# Designing a minibinder against an AbiEi antitoxin

The target is an AbiEi antitoxin, a transcriptional regulator of a type IV toxin-antitoxin system from Pseudomonadota.

Target sequence: MRSIPQAILERSQSQGEGGVLAPKEFLHLGSRAAVDQAFCRLAKAGQLMRIARGIYVAPVRDKDQARAPSAESLVKSIAAQGKQCISLDGAQAAKSMGLTRAASSKEVYLTTGRSKRLVVGSRTIYFQHAPYWLFSLGATPAGDALRAMAWVGEDQAENSAQKLRRHLAKVDWESLGSVRASLPSWMATALGRAAVLNELR

Starting binder sequence: NIAEEFKNPELRRIAEQFEDKLYDDDDDDDEDDEEEYRRLRNELLSLLKRLERLADDEEERRLVRLLRRQFIWEYRR

In silico complex, binder last:
Amino acid sequence: MRSIPQAILERSQSQGEGGVLAPKEFLHLGSRAAVDQAFCRLAKAGQLMRIARGIYVAPVRDKDQARAPSAESLVKSIAAQGKQCISLDGAQAAKSMGLTRAASSKEVYLTTGRSKRLVVGSRTIYFQHAPYWLFSLGATPAGDALRAMAWVGEDQAENSAQKLRRHLAKVDWESLGSVRASLPSWMATALGRAAVLNELR
Amino acid sequence: NIAEEFKNPELRRIAEQFEDKLYDDDDDDDEDDEEEYRRLRNELLSLLKRLERLADDEEERRLVRLLRRQFIWEYRR
Repeated sequence: MRSIPQAILERSQSQGEGGVLAPKEFLHLGSRAAVDQAFCRLAKAGQLMRIARGIYVAPVRDKDQARAPSAESLVKSIAAQGKQCISLDGAQAAKSMGLTRAASSKEVYLTTGRSKRLVVGSRTIYFQHAPYWLFSLGATPAGDALRAMAWVGEDQAENSAQKLRRHLAKVDWESLGSVRASLPSWMATALGRAAVLNELR
Repeated sequence: NIAEEFKNPELRRIAEQFEDKLYDDDDDDDEDDEEEYRRLRNELLSLLKRLERLADDEEERRLVRLLRRQFIWEYRR
């Protein structure tokens, strides 16, 4: 016969690293108060970590040590559980593609879900709500370029488009151009002008 | 996290309020979500307008523009 805390822990173990848990998932086992108390007690005992309001995760145990789950595992779990598109923001891609020399130390993900902030051990991970068009090309070099251009912003639109035209392989540049109609006017304009100025047909 | 980049403590305080409201994971009640949405939107817009009035140099204005972009993405329909 399983107690509420035991059911929570067994679920966390079956989910693996980064599996998130919410009290609402366990209301079939007891009152909201009893479930909330169970989560609170498990968190105080160090068997769960509260990473946001109503969101818990188990620490990853490796021999006698425990650590917070990786950001990647949390992102995968949250995307799967909530049917959300989640991508890293454009900062790293902007740097690698030469659109900026600035580095970002912040962990920012774009999501089609609600904006939220997760505190995971000593790290803070930001999820920022973003429009669907930022995800339209998926996890491809063209998709990375789209998010990079959005990250550097409208002030750099023309310069960014020129640099992307030179940086991207032909197939990726063409993919970026194929979604121009779904982009904000400032972005579509810059990409269109870069295509005309370059004879990349 | 943008808030911590403001060197002016008054701007930083306002930006922290903005980010806390933006990332606050409020209740998912069945109450009038449209009324709550409008109230939060108006509160965030008010904080943005204060930041825009108080920003005094180009770096501060750049940081405020980043906060405005977050607002637009969150509340664009």

Nothing here was measured: all structures and effects on binding are computed predictions.

## The third helix at target Pro131

W73H replaces Trp73, in the binder's third helix, which rests against target Ala130, Pro131 and Leu134. The variant's predicted affinity comes out far behind that of the parent sequence, here the starting design, which is kept. No reliable binding arrangement emerges. Histidine is aromatic but smaller and more polar than tryptophan, and probably covers this nonpolar patch poorly.

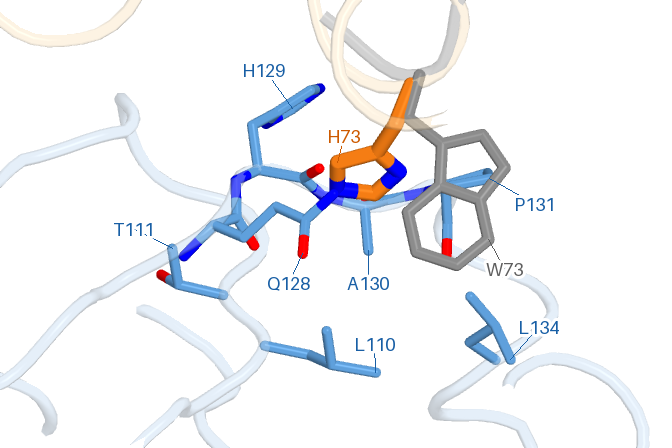
W73H laid onto the parent's pose near target Ala130, Pro131 and Leu134, with the old side chain in gray, the new one in orange and target residues in blue. In every panel, a dashed line is a polar contact in that particular model; the discussion ignores those that don't recur across predictions.

## The acidic loop and its flanking helices

D25N removes a charge from the binder's acidic loop, where Asp25 grazes target Arg114 and Lys116. The predicted outcome is a gain of affinity, and this variant becomes the parent sequence. Asn25 only brushes target Arg53, but binder Tyr23 gains a backbone-to-backbone hydrogen bond with target Arg117, and binder Glu31 packs and forms a salt bridge with target Arg114. The benefit may come from how the loop settles around the mutation.

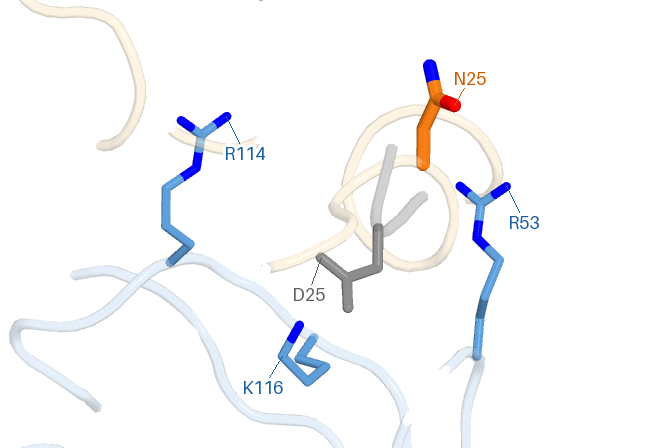
D25N with target Arg53, Arg114 and Lys116.

D28E lengthens a side chain in the same loop, where Asp28 makes slight contact with target Lys24. Predicted recognition of the target is essentially intact, and the parent stays. Glu28 skims target Arg53 and Gly54, while binder Glu31 loses its salt bridge to target Arg114. That bridge therefore seems dispensable.

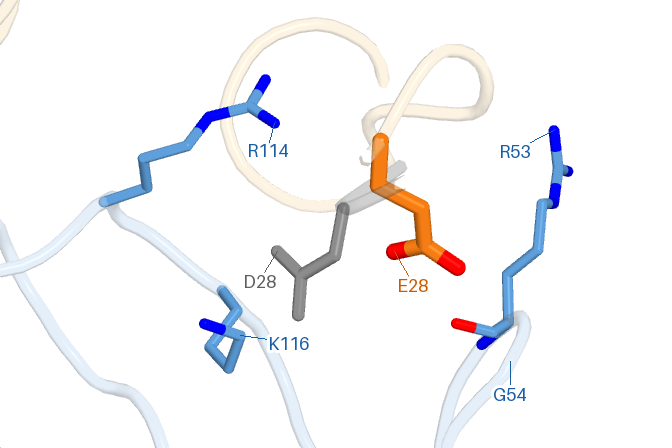
D28E with target Arg53, Gly54, Arg114 and Lys116.

Y37D changes Tyr37, in the binder's second helix, which has no lasting contact with the target. Modelled affinity comes out about even, so the mutation is not retained. Asp37 also stays clear of the target, which probably explains why so drastic a change is tolerated. A new hydrogen bond from the backbone of binder Asn1 to target Tyr126 brings no evident benefit.

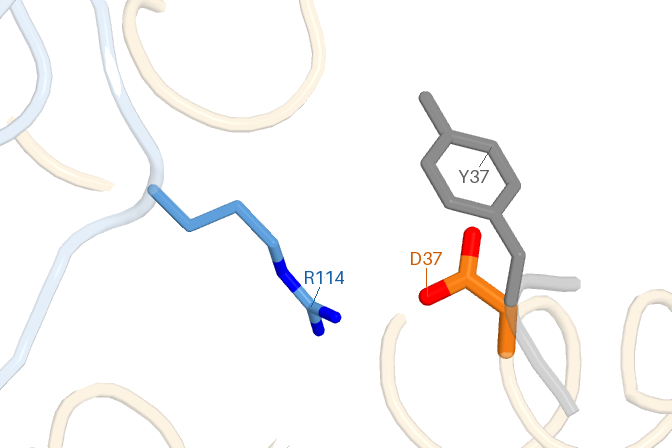
D37 and the tyrosine it replaces in Y37D, with target Arg114.

L22Y alters the binder's first helix, where Leu22 only just reaches target Ser115. The prediction is a gain of affinity, and the parent sequence now carries D25N/L22Y. Tyr22 both packs against and hydrogen-bonds to Ser115, a combination that leucine's hydrocarbon side chain cannot offer. Binder Asn25 gains hydrogen bonds to target Arg114 and the Ser115 backbone, and binder Asp26 forms a salt bridge with target Arg53. Together these plausibly outweigh binder Glu31's loss of contact with Arg114.

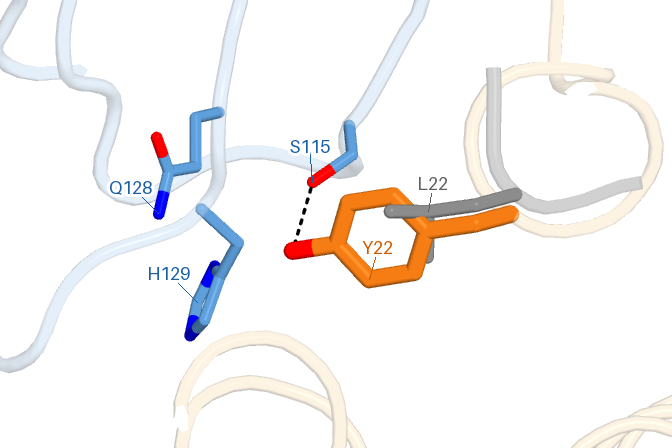
L22Y with target Ser115, Gln128 and His129.

## Along the third helix

R69I replaces binder Arg69, which hydrogen-bonds to the backbone of target Ala150. In this variant, predicted recognition is poorer, and the parent is kept. Ile69 makes no persistent contact, and binder Glu74 and Tyr75 lose their polar links to target Arg114. Arginine's reach and hydrogen-bond donors probably help hold the helix in place, and isoleucine has neither.

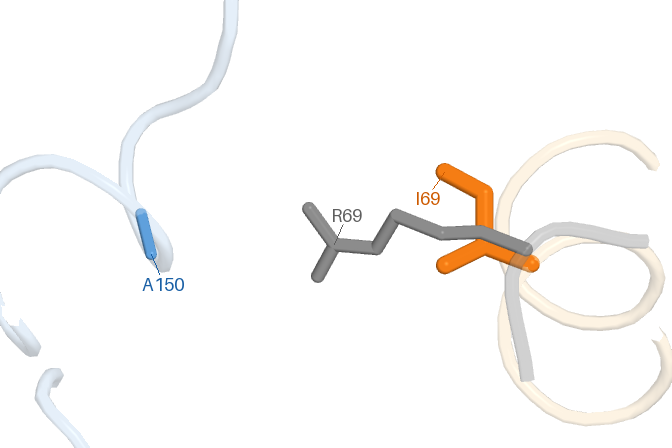
R69I with target Ala150.

L66K puts a charge in place of binder Leu66, which has no consistent target contact. Predicted affinity comes out level with the parent's, and the mutation is set aside. Lys66 finds no partner either, although binder Tyr23 now packs against target Gln128. Position 66 appears to contribute little to this interface.

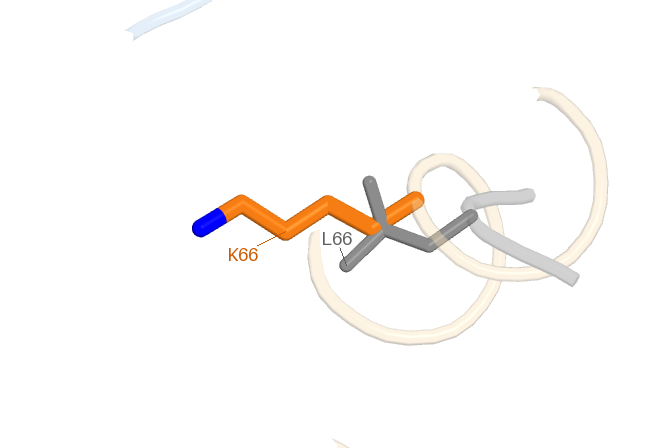
L66K, with no target residue close enough to be drawn.

E74W replaces a well-connected residue: binder Glu74 forms a salt bridge with target Arg114, hydrogen-bonds to the side chain and backbone of target Ser115, and packs against Ser115 and His129. The predicted outcome is a loss of affinity, so Glu74 stays. Trp74 lies against Arg114 and His129 but makes none of the polar bonds. Binder Asn25 also loses its hydrogen bond to the Ser115 backbone, and binder Tyr75 its bond to Arg114. Bulk seems a poor substitute for a carboxylate here.

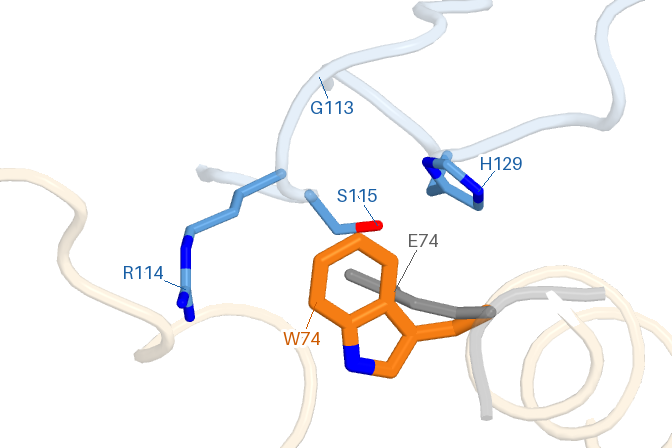
E74W with target Gly113, Arg114, Ser115 and His129.

Q70L swaps an amide for a hydrocarbon at binder Gln70, which packs against target Gln128. Recognition is modelled as poorer, and the parent is unchanged. Leu70 still packs there, but hydrogen bonds disappear between binder Glu74 and the target Ser115 backbone, and between binder Tyr75 and target Arg114. A polar residue may seat the helix better, although the contacts at position 70 itself do not explain the loss.

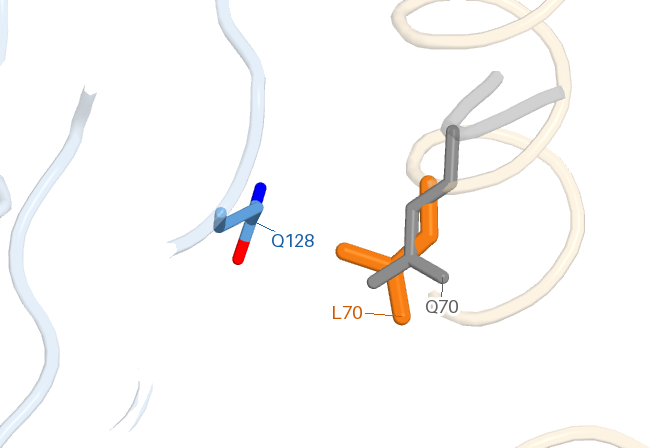
Q70L with target Gln128.

W73D returns to binder Trp73, which in this parent covers target Ala130, Pro131 and Leu134 and hydrogen-bonds through its backbone to target His129. Computed affinity comes out behind, and tryptophan is retained. Asp73 keeps the backbone bond but none of the packing. Binder Arg69 loses its bond to target Ala150 and binder Gln70 leaves target Gln128, though the backbone of binder Asp20 gains a bond to target Arg117. Both replacements suggest that this patch needs a large nonpolar surface; why histidine, in an earlier parent, suffers more is unclear.

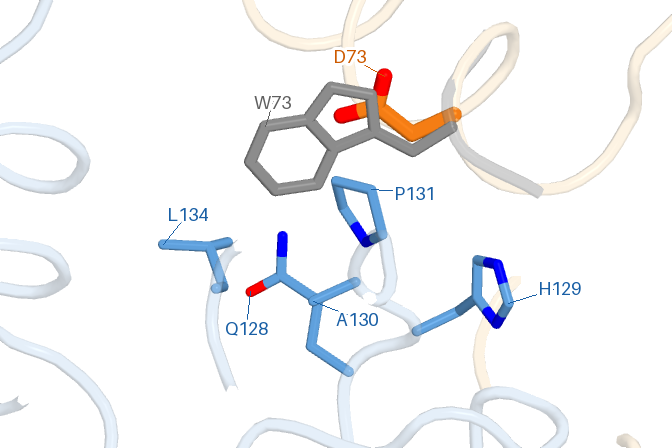
W73D with target His129, Ala130, Pro131 and Leu134.

E74I places a branched hydrocarbon where binder Glu74 engages target Arg114, Ser115 and His129. The prediction is a large loss of affinity, and the parent stands. The model finds no convincing placement for the binder. Like tryptophan, isoleucine cannot supply the salt bridge or accept side-chain hydrogen bonds, and it may fare worse because it also offers less packing surface.

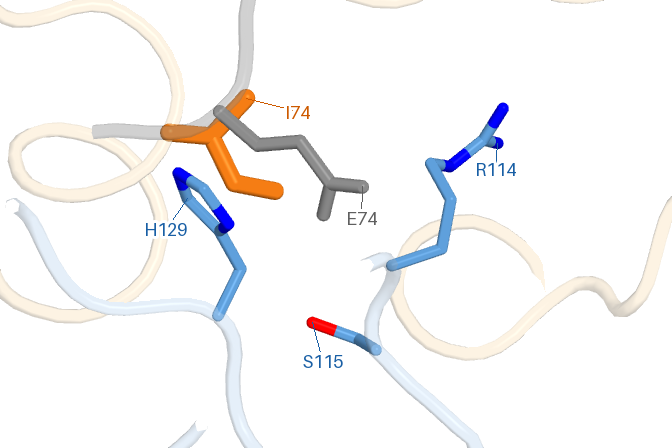
E74I with target Arg114, Ser115 and His129.

## The loop beside target Arg117

Y23I replaces binder Tyr23, which nestles against target Ser115, Lys116, Arg117 and Tyr126 and shares a backbone hydrogen bond with Arg117. Predicted recognition is far poorer, so the mutation is dropped. There is no dependable complex to inspect. A broad, flat ring can lie along a strand's surface in a way that a short, branched side chain probably cannot.

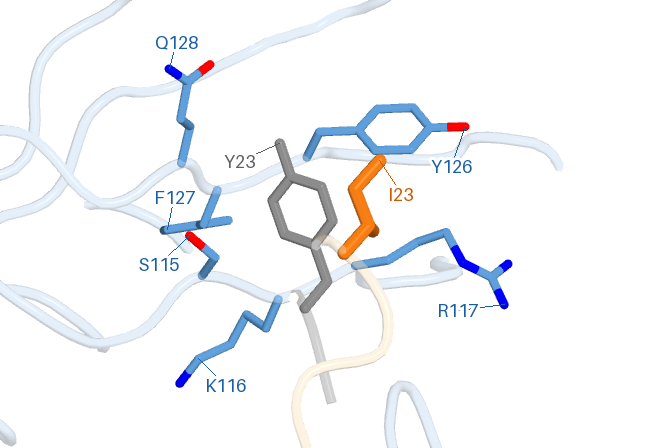
Y23I with target Ser115, Lys116, Arg117 and Tyr126.

Y23H puts a different ring into that same contact between binder Tyr23 and target residues 115 to 117 and 126. Its predicted affinity also comes out far behind, and Tyr23 stays. Again the binder cannot be placed with confidence. Taken together, these variants suggest that neither hydrophobicity nor a small aromatic ring suffices, and that tyrosine's size and shape matter.

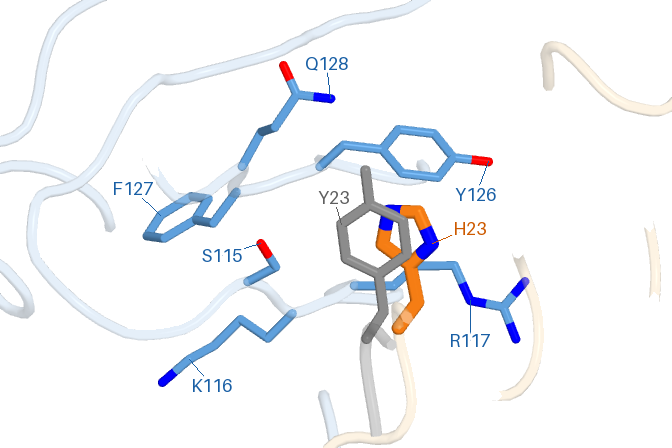
Y23H with target Ser115, Lys116, Arg117 and Tyr126.

D24P changes the next loop residue, binder Asp24, which has no stable contact with the target. The predicted outcome is a gain of affinity, and the parent sequence becomes D25N/L22Y/D24P. The binder shifts on the target, and Pro24 makes a backbone-to-backbone hydrogen bond with target Arg117, necessarily through its carbonyl because proline has no amide hydrogen. The backbones of binder Asp20 and Tyr23 also bond to Arg117, and Tyr23 reaches target Phe127. In exchange, Asp20 gives up its salt bridge with Arg117, and binder Asn25 leaves target Arg114. Proline restricts backbone rotation and may hold the loop in a shape that suits this strand.

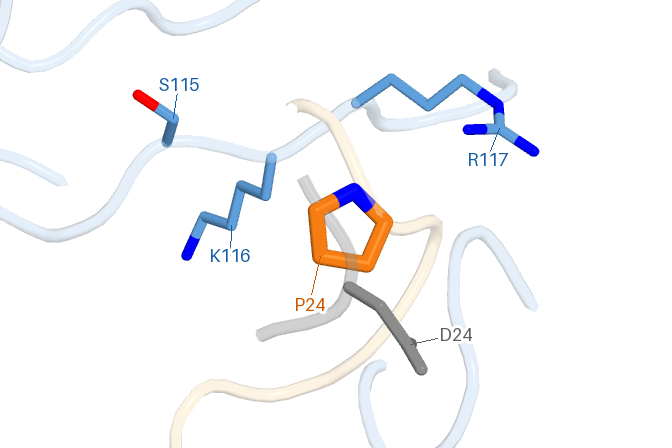
D24P with target Ser115, Lys116 and Arg117.

## The third helix from target Gln128 to Asp155

L66K is tried again in the shifted complex, where binder Leu66 still lacks a regular partner. Predicted recognition is about the same, and the parent is kept. Lys66 now grazes target Trp151 and Val152, apparently too lightly to matter.

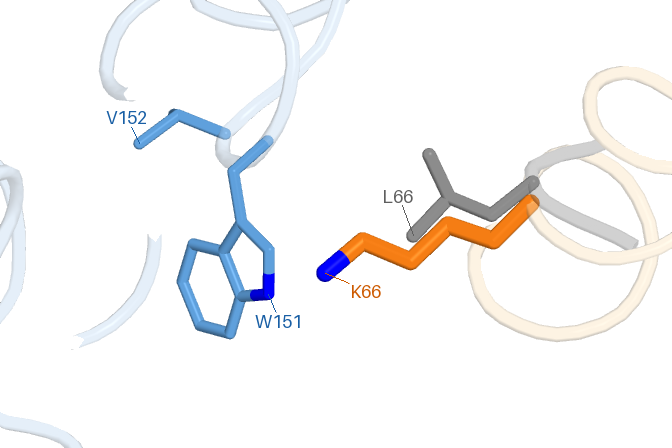
L66K with target Trp151 and Val152.

Q70N shortens binder Gln70, which now hydrogen-bonds to target Gln128 as well as packing against it. Modelled affinity comes out even, so the mutation is not carried forward. Asn70 preserves both interactions. Binder Tyr22 and Tyr23 gain hydrogen bonds to Gln128, while binder Asp27 loses its packing against target Gly54. Set beside Q70L, this suggests that the amide matters more than side-chain length.

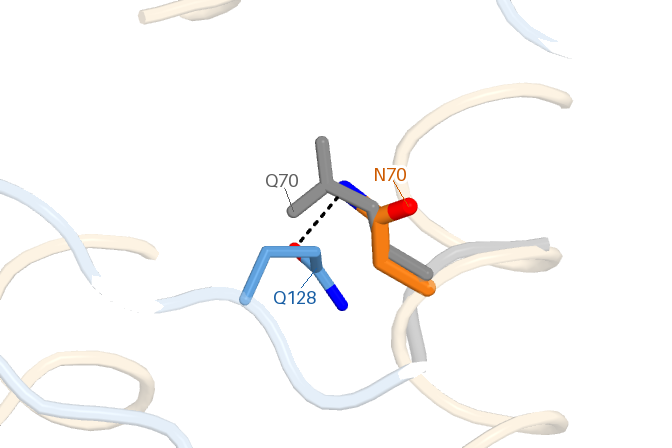
Q70N with target Gln128.

R65W replaces binder Arg65, which forms a salt bridge with target Asp155. A loss of affinity is predicted, and the parent stays. Trp65 lies against target Gly153 and Glu154, the bridge is gone, and binder Glu74 no longer packs against target Ser115. This acidic stretch probably suits a positive charge better than a neutral ring.

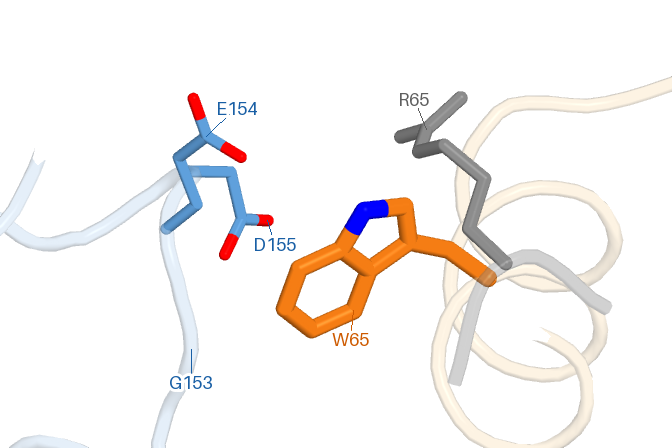
R65W with target Gly153, Glu154 and Asp155.

## The whole interface

The best design is L22Y/D24P/D25N, and its predicted binding is far better than that of the starting design.

Final binder sequence: NIAEEFKNPELRRIAEQFEDKYYPNDDDDDEDDEEEYRRLRNELLSLLKRLERLADDEEERRLVRLLRRQFIWEYRR

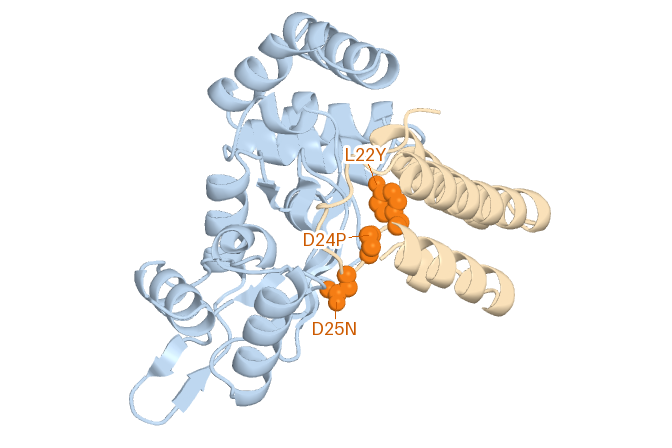
The final complex, with the target in pale blue, the binder in pale orange and the side chains changed by L22Y/D24P/D25N as orange spheres.

The predictions favor keeping a large aromatic residue at binder positions 23 and 73: tyrosine against target residues 115 to 117 and 126 to 128, and tryptophan over target Ala130, Pro131 and Leu134. Along the third helix, they favor polar side chains matched to their partners. Binder Glu74 serves target Arg114 and Ser115, binder Arg65 pairs with target Asp155, binder Arg69 reaches the target Ala150 backbone, and either amide at binder position 70 suits target Gln128.

The predicted gains all lie in or just before the acidic loop. They favor binder Tyr22 at target Ser115, binder Pro24 along the target Arg117 backbone, and a neutral Asn25, which ends up hydrogen-bonded to the backbones of target Ile51, Arg53 and Arg117. The loop's remaining charge still finds partners, with binder Asp26 meeting target Arg53, and binder Asp27 and Asp29 meeting target Lys24.

Binder positions 28, 37 and 66 tolerate the changes tried. The predictions argue against shrinking the aromatic residues at 23 and 73, and against replacing the polar residues at 65, 69, 70 and 74 with hydrophobic ones.